Student: The target is 5-formyltetrahydrofolate cyclo-ligase from Campylobacterales.

Target sequence: MKESHKSDFRKSCIKRLEFSSRFLKFYKDKKTVEKLEKFIELYNFKNILLYIPMSMEVDVLPLINKLRKRQINVFVPFMYKDSFKLVRYRLPLQKKRFGIREPNNSFCIQPRIDLAIVPVVGMDKEWKRIGFGKGMYDRFFYRLDYKPTIVFTQLTLCKANETLSNKYDIQADFVITN

Starting minibinder: MAGATPTENPDGSVTLTVRRRRRRRRRRRNMSPAERFIDALANSKLTEPFELYMRLPDGKAKYVRVVFAKEKE

In silico complex, binder last:
């Protein structure tokens, strides 16, 4: 029952995000990035996990560029086995499976990240992540021996009024939208 | 909640009124992410209000408006 309900909710969020991405996206991206910048300035984060945005996700590329100018280390996912490893953000980007863009593989010693800014499809009542159903982020964080600050970001808020996730799904400390 | 006073609004959101510190208080062990955030706000020079969703120290997730208390000269 919950698995079917979760799948239906995910589909509705995808529809909502796709629709939202067609109207005023630049404006929504800009507002969200401004909030993320303010949040980051509050701390002395050194190693930040960001992402290469898909079309329905908040476009964090301008944020990445600003952080790199401030000599903050920015890492992004590189698909690896059933999850991903961290690689430094750099150009050029390569287009991979499922439309995901990645830098070339330049594996370094995997850093200890201070902050993870994580894109979501939706979240449940407890602010636990609902993604595309592949579990890559959940597995990545489960396998860490430490806990970074976790911020969910989303183009438009899509939150369920009920618990849909299990205890192993990652939970936000903060959520920042436009 | 050290450094901040929460006030629940009629719509269920929370206004978090932060009083900035002139001097650092003793660090508490095992602070939650929310407690670290509030501590950072209290030690900051921020004056402009802003909003975000966060988990409060009691574990509940709320829409929060952060405001900063005025200091008397």
């Amino acid at each position: 029952m919950k698995e079917s309900h979760k799948s239906d909710f995910r589909k509705s969020c995808i529809k909502r995000l796709e629709f939202s991405s067609r109207f005023l996206k630049f404006y929504k991206d800009k507002k969200t990035v401004e909030k993320l910048e303010k949040f980051i300035e509050l701390y002395n984060f050194k190693n930040i996990l960001l992402y290469i945005p898909m079309s329905m996700e908040v476009d964090v590329l301008p944020l990445i560029n600003k952080l790199r100018k401030r000599q903050i280390n920015v890492f992004v996912p590189f698909m690896y086995k059933d999850s991903f490893k961290l690689v430094r953000y750099r150009l050029p980007l390569q287009k991979k499976r499922f439309g995901i863009r990645e830098p070339n593989n330049s594996f370094c010693i995997q850093p200890r990240i201070d902050l993870a800014i994580v894109p979501v499809v939706g979240m449940d009542k407890e602010w636990k992540r609902i993604g595309f159903g592949k579990g890559m982020y959940d597995r990545f964080f489960y396998r860490l021996d430490y806990k970074p600050t976790i911020v969910f970001t989303q183009l438009t808020l899509c939150k369920a009024n009920e618990t849909l996730s299990n205890k192993y799904d990652i939970q936000a400390d903060f959520v920042i939208t436009n | 909640m050290a450094g901040a006073t929460p006030t629940e609004n009629p719509d269920g959101s929370v206004t978090l009124t932060v009083r900035r510190r002139r001097r650092r208080r003793r660090r508490r062990r095992n602070m939650s992410p929310a407690e670290r955030f509030i501590d950072a706000l209290a030690n900051s020079k921020l004056t402009e209000p802003f909003e975000l969703y966060m988990r409060l120290p009691d574990g509940k997730a709320k829409y929060v408006r952060v405001v900063f208390a005025k200091e008397k000269e």

Tutor: All the structures and effects here are computational predictions, assessed at the interface rather than measured.

Student: The first variant is F37V/S44M/L52T/R55H. Binder Phe37 lies against target Phe39, Leu42, Tyr43 and Phe174, and Ser44 grazes target Leu42. Binder Leu52 meets target Phe174, while Arg55 touches target Gln171 and pairs backbones with Asp173. What happens?

Tutor: A large predicted loss. No reliable pose emerges, so the new contacts are unknown. Shrinking two hydrophobic side chains may cost packing, but no single mutation can be blamed.

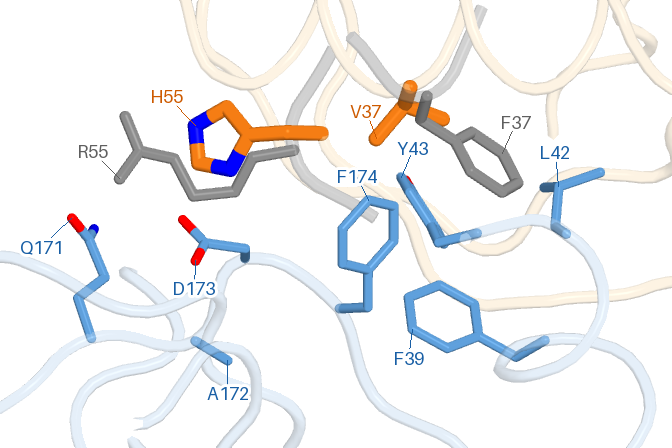
F37V and R55H, laid onto the earlier design's pose near target Phe39, Tyr43 and Asp173, with old side chains gray, new ones orange and target residues blue. Only one of the repeated predictions is pictured each time, with dashes for its possible hydrogen bonds; the text follows the consensus of the predictions, so the two can differ.

Student: What about L46A/L52K? Binder Leu46 rests on target Leu42, and binder Leu52 on target Phe174.

Tutor: Predicted affinity falls sharply, and the binder cannot be placed with confidence. Alanine probably covers less surface, and a charged lysine may suit the aromatic neighbor poorly.

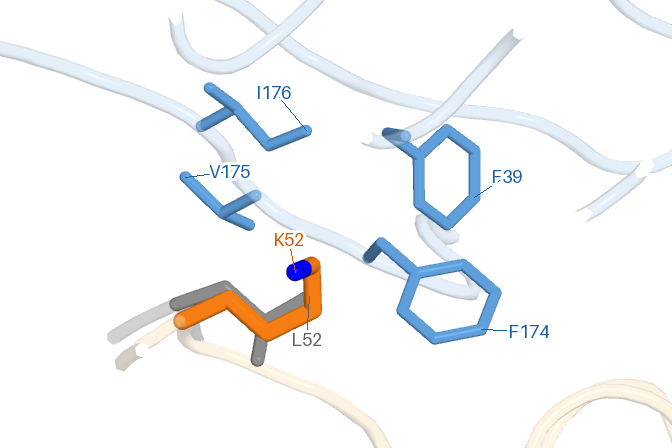
L52K beside target Phe39, Phe174 and Ile176.

Student: F37L/S44D/R55G/A61E revisits three binder positions and replaces Ala61, which touches target Trp127. How does it fare?

Tutor: It is predicted to impair binding. Binder Leu37 keeps target Tyr43 and Phe174 but loses Phe39 and Leu42, while binder Gly55 and Glu61 make no lasting contact. New salt bridges, from binder Asp44 and Glu51 to target Lys38 and Lys35 respectively, apparently cannot compensate.

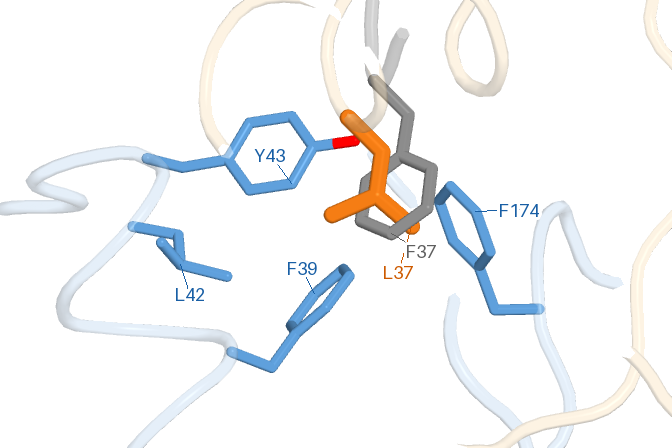
F37L among target Phe39, Leu42, Tyr43 and Phe174.

Student: And F37I/E51D/Y53M/R55F? Besides Phe37 and Arg55, the binder changes Glu51, which brushes target Lys35, and Tyr53, which sits against target Trp127, Leu157 and Val175 and pairs backbones with Val175.

Tutor: This is expected to hurt badly. With no dependable pose, contacts cannot explain it, though removing two interface rings is a plausible cause.

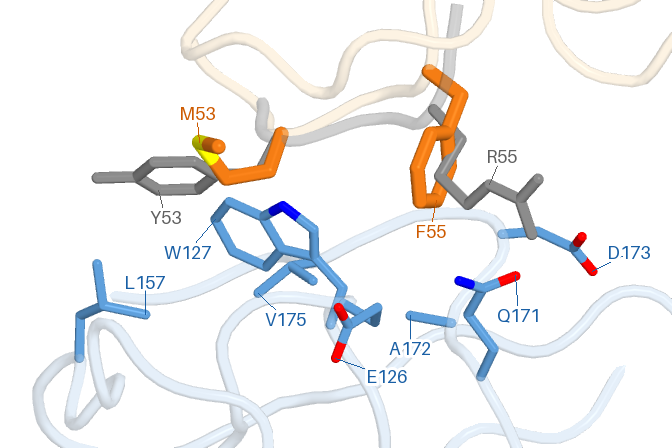
Y53M and R55F near target Trp127, Leu157, Asp173 and Val175.

Student: In P10D/L52F, binder Pro10 has no stable target contact, and Leu52 is the neighbor of target Phe174. What is the result?

Tutor: The predicted loss is large. Binder Asp10 stays out of contact and Phe52 still meets target Phe174, so the contacts offer little explanation. The ring may be too bulky, or losing proline may unsettle the binder's loop.

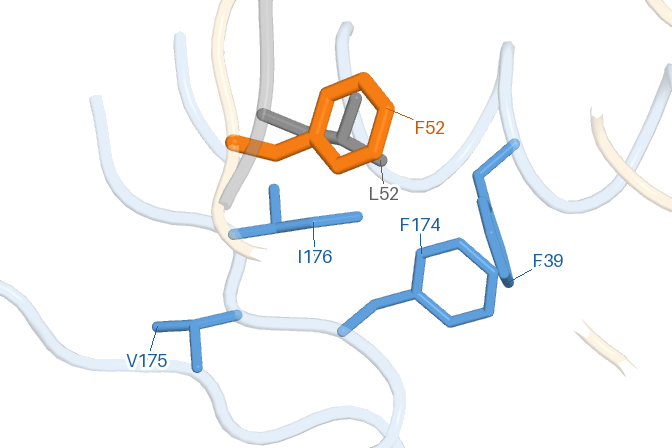
L52F with target Phe39, Phe174 and Ile176.

Student: How about F37I/S44L, replacing the binder ring beside target Phe39 and Tyr43 and the serine that skims target Leu42?

Tutor: Predicted affinity drops steeply, leaving no trustworthy pose. Isoleucine, branched near the backbone, may fit the binder's helix less well and lack the ring's reach, though Leu44 could contribute. The starting design remains the template.

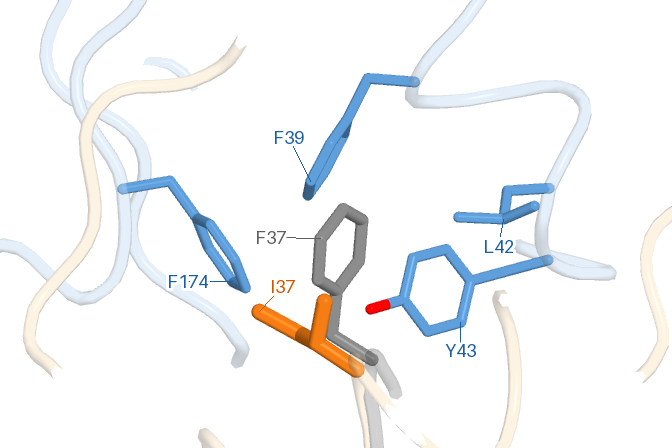
F37I, laid onto the earlier design's pose, with target Phe39, Leu42, Tyr43 and Phe174.

Student: L46M/Y53F changes the binder's loop leucine on target Leu42 and its strand tyrosine on target Trp127, Leu157 and Val175. What follows?

Tutor: A predicted gain, and this becomes the template. Binder Met46 reaches target Lys38 as well as Leu42, and binder Phe53 keeps the tyrosine's contacts. Binder Glu48 gains a salt bridge to target Lys38, and Phe50 adds packing against target Lys35 and Phe39. Flexible methionine may settle the loop, while phenylalanine may better suit a nonpolar patch.

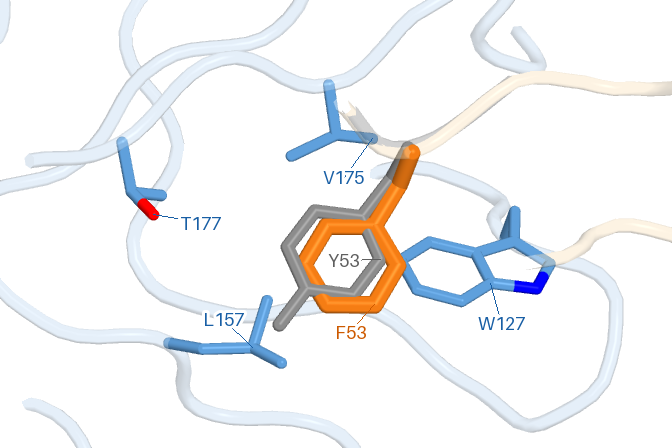
Y53F against target Trp127, Leu157 and Val175.

Student: Then M46F/F53Y? Binder Met46 spans target Lys38 and Leu42, and binder Phe53 occupies that nonpolar patch.

Tutor: It is expected to hurt. Binder Phe46 adds target Glu41, and Tyr53 keeps the same partners, but the binder's Glu48 salt bridge and added Phe50 packing vanish. A rigid ring may shift the loop, or the restored hydroxyl may be unfavorable.

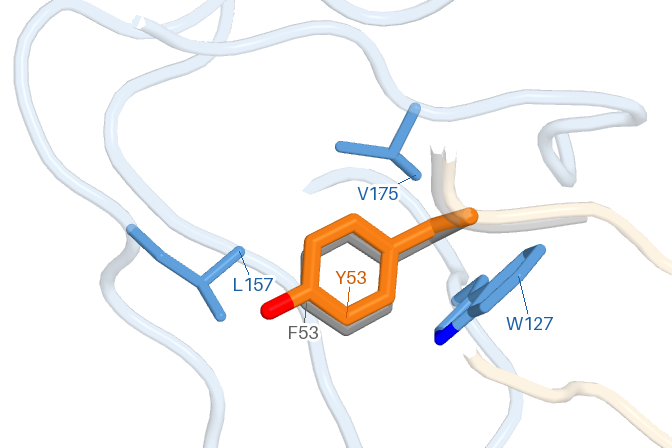
F53Y beside target Trp127, Leu157 and Val175.

Student: What does R25V/F37Y do? Binder Arg25 has no steady partner on the target, while Phe37 still contacts target Phe39, Leu42, Tyr43 and Phe174.

Tutor: Predicted affinity falls. Binder Val25 makes no contact, Tyr37 loses target Tyr43, and binder Glu48 loses its salt bridge, despite some new contacts elsewhere. This hydrophobic cluster may accommodate an added hydroxyl poorly.

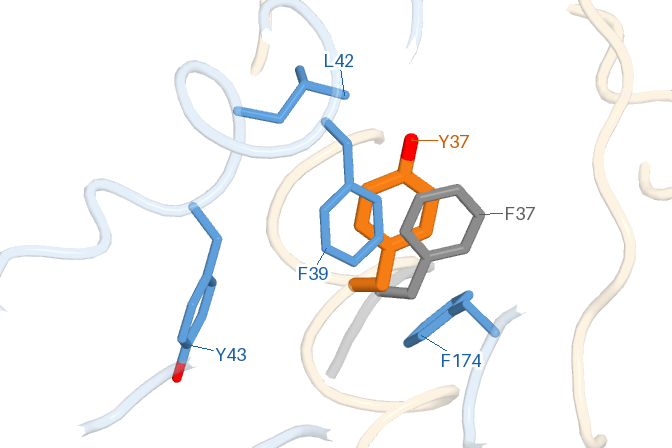
F37Y amid target Phe39, Leu42, Tyr43 and Phe174.

Student: And P33Y/E48S? Binder Pro33 leans on target Asp173 and Phe174, and binder Glu48 pairs with target Lys38.

Tutor: It is predicted to impair binding severely. Binder Tyr33 keeps proline's partners, but Ser48 only grazes target Lys38, and binder Phe50 and Leu52 lose some packing. Either the missing charge or extra bulk on the helix could be responsible.

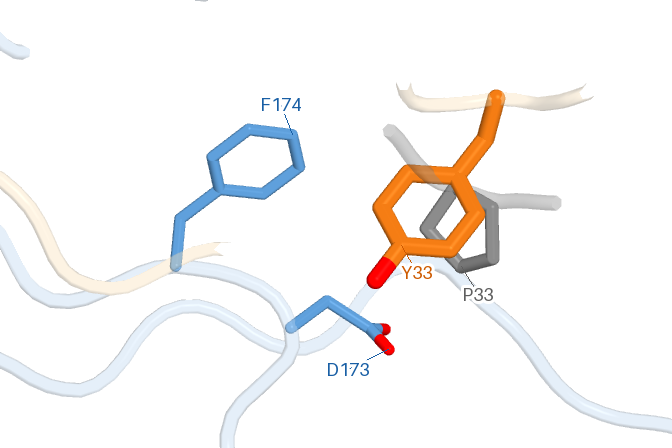
P33Y next to target Asp173 and Phe174.

Student: R29S/F53Y changes binder Arg29, which lacks a stable contact, and Phe53 on the target's Trp127 patch. How does it compare?

Tutor: A predicted loss. Binder Ser29 remains uninvolved and Tyr53 retains the ring's contacts, but Leu52 slips off target Ile176. Both variants restoring tyrosine fare worse, suggesting that its hydroxyl is costly in these nonpolar surroundings, although neither changes it alone.

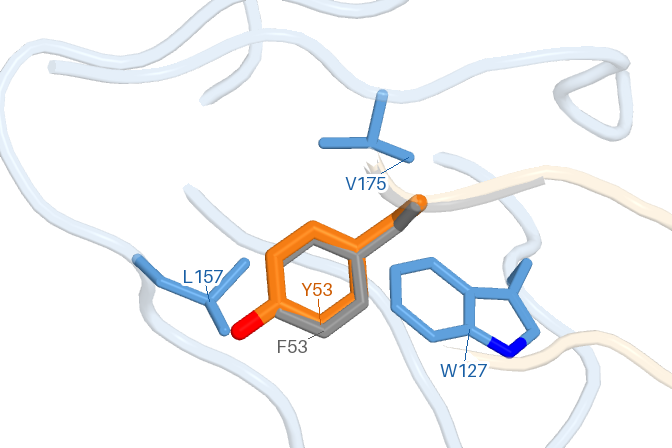
F53Y with target Trp127, Leu157 and Val175.

Student: What of R20K/A61M? Binder Arg20 makes no lasting contact, and Ala61 touches target Trp127.

Tutor: Predicted affinity rises, and both mutations enter the template. Binder Lys20 stays out of contact, while Met61 reaches target Ala172 as well as Trp127. Hydrogen bonds involving backbone atoms appear between binder Phe37, Glu51 and Arg55 and target Tyr43, Lys35 and Ala172, respectively. The longer nonpolar side chain probably fills space that alanine leaves open, where the earlier glutamate finds no hold.

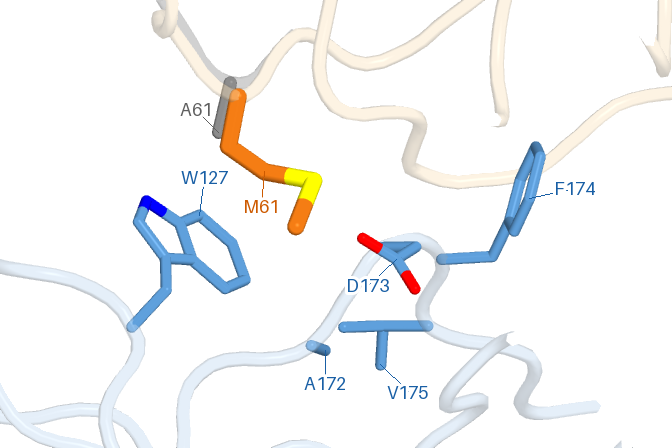
A61M near target Trp127 and Ala172.

Student: Next is M54W/R55N. Binder Met54 lies on target Phe174, and binder Arg55 touches target Gln171 and Asp173 and bonds to the backbones of Ala172 and Asp173. What is predicted?

Tutor: The pair is expected to hurt. Binder Trp54 still meets target Phe174, and Asn55 keeps the hydrogen bonds but loses target Gln171. Binder Pro33, Phe37 and Glu51 also lose interactions. Asparagine may be too short, or tryptophan may nudge the strand aside.

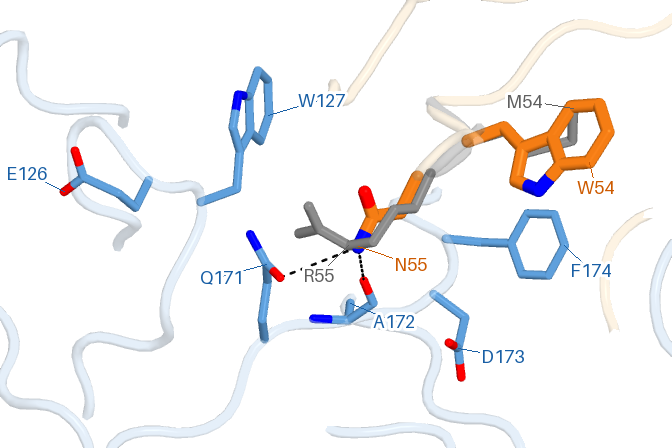
R55N and M54W alongside target Gln171, Ala172, Asp173 and Phe174.

Student: How about A34I/F50W/L52E/F53Q? Binder Ala34 has no steady contact, and Phe50 covers target Lys35, Lys38 and Phe39. Binder Leu52 touches target Phe39, Phe174 and Ile176, while binder Phe53 holds the target's Trp127 patch.

Tutor: Predicted affinity declines. Binder Ile34 scarcely reaches the target, and Trp50 keeps the same partners. Binder Glu52 forms a salt bridge with target Lys35 but gives up both target phenylalanines, and Gln53 loses target Leu157. A charge pair again seems a poor substitute for hydrophobic packing.

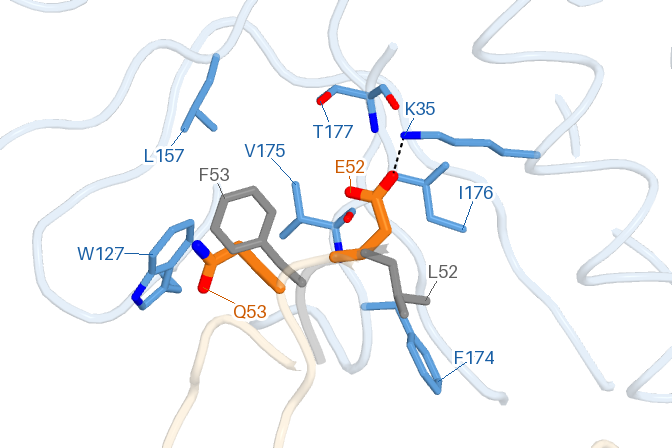
F53Q and L52E with target Lys35, Trp127, Leu157 and Phe174.

Student: And M31L/R36Q/F50Y/K72E? Binder Met31 and Lys72 lack stable contacts, Arg36 hydrogen-bonds to target Thr149, and Phe50 rests on target Lys35, Lys38 and Phe39.

Tutor: It is predicted to improve binding and becomes the template. Binder Tyr50 keeps that packing and adds a hydrogen bond to the backbone of target Lys35. Binder Gln36 only brushes target Tyr43 and Thr149, while binder Leu31 and Glu72 remain uninvolved. This hydroxyl may help because it finds a partner, though the four mutations cannot be separated.

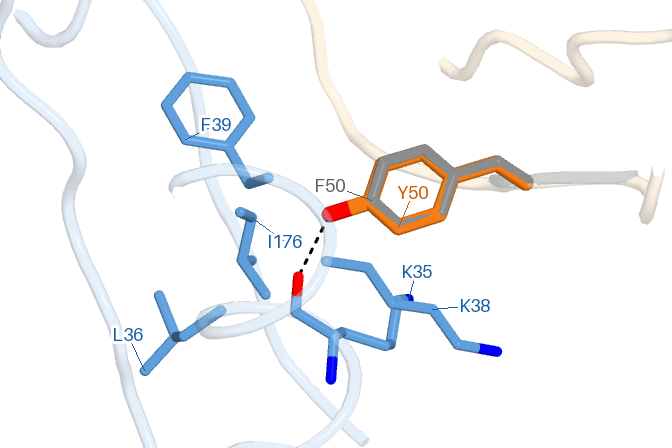
F50Y beside target Lys35, Lys38 and Phe39.

Student: Which design is best overall?

Tutor: That last template, carrying R20K/M31L/R36Q/L46M/F50Y/Y53F/A61M/K72E, with a large predicted gain over the start.

Its sequence: MAGATPTENPDGSVTLTVRKRRRRRRRRRNLSPAEQFIDALANSKMTEPYELFMRLPDGKMKYVRVVFAKEEE

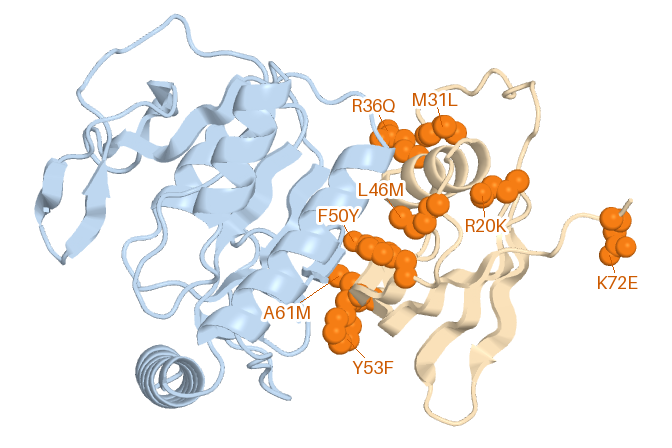
The final complex, with the target pale blue, the binder pale orange and side chains that differ from the start as orange spheres.

Student: So what does this target want from a binder?

Tutor: The predictions favor hydrophobic packing around a strand that pairs backbones with target Val175 and Asp173 through binder positions 53 and 55. On one side, binder Phe37 and Leu52 cover the target's Phe39 and Phe174, supported by binder Met54, while binder Ala40 and Leu41 cover target Leu42. On the other, the target's Trp127 patch favors a plain aromatic ring at binder position 53 and a long nonpolar side chain at 61.

Along the target helix bearing Lys35 and Lys38, they favor the binder's flexible Met46, acidic Glu48 and hydrogen-bonding Tyr50. Near target Asp173, they favor keeping the binder's compact Pro33 and long Arg55.

Because the mutations come in groups, these preferences are inferences. Still, every variant replacing binder Phe37, Leu52 or Arg55 is a predicted loss. The predictions also argue against adding hydroxyls that lack partners, and against trading hydrophobic coverage for salt bridges.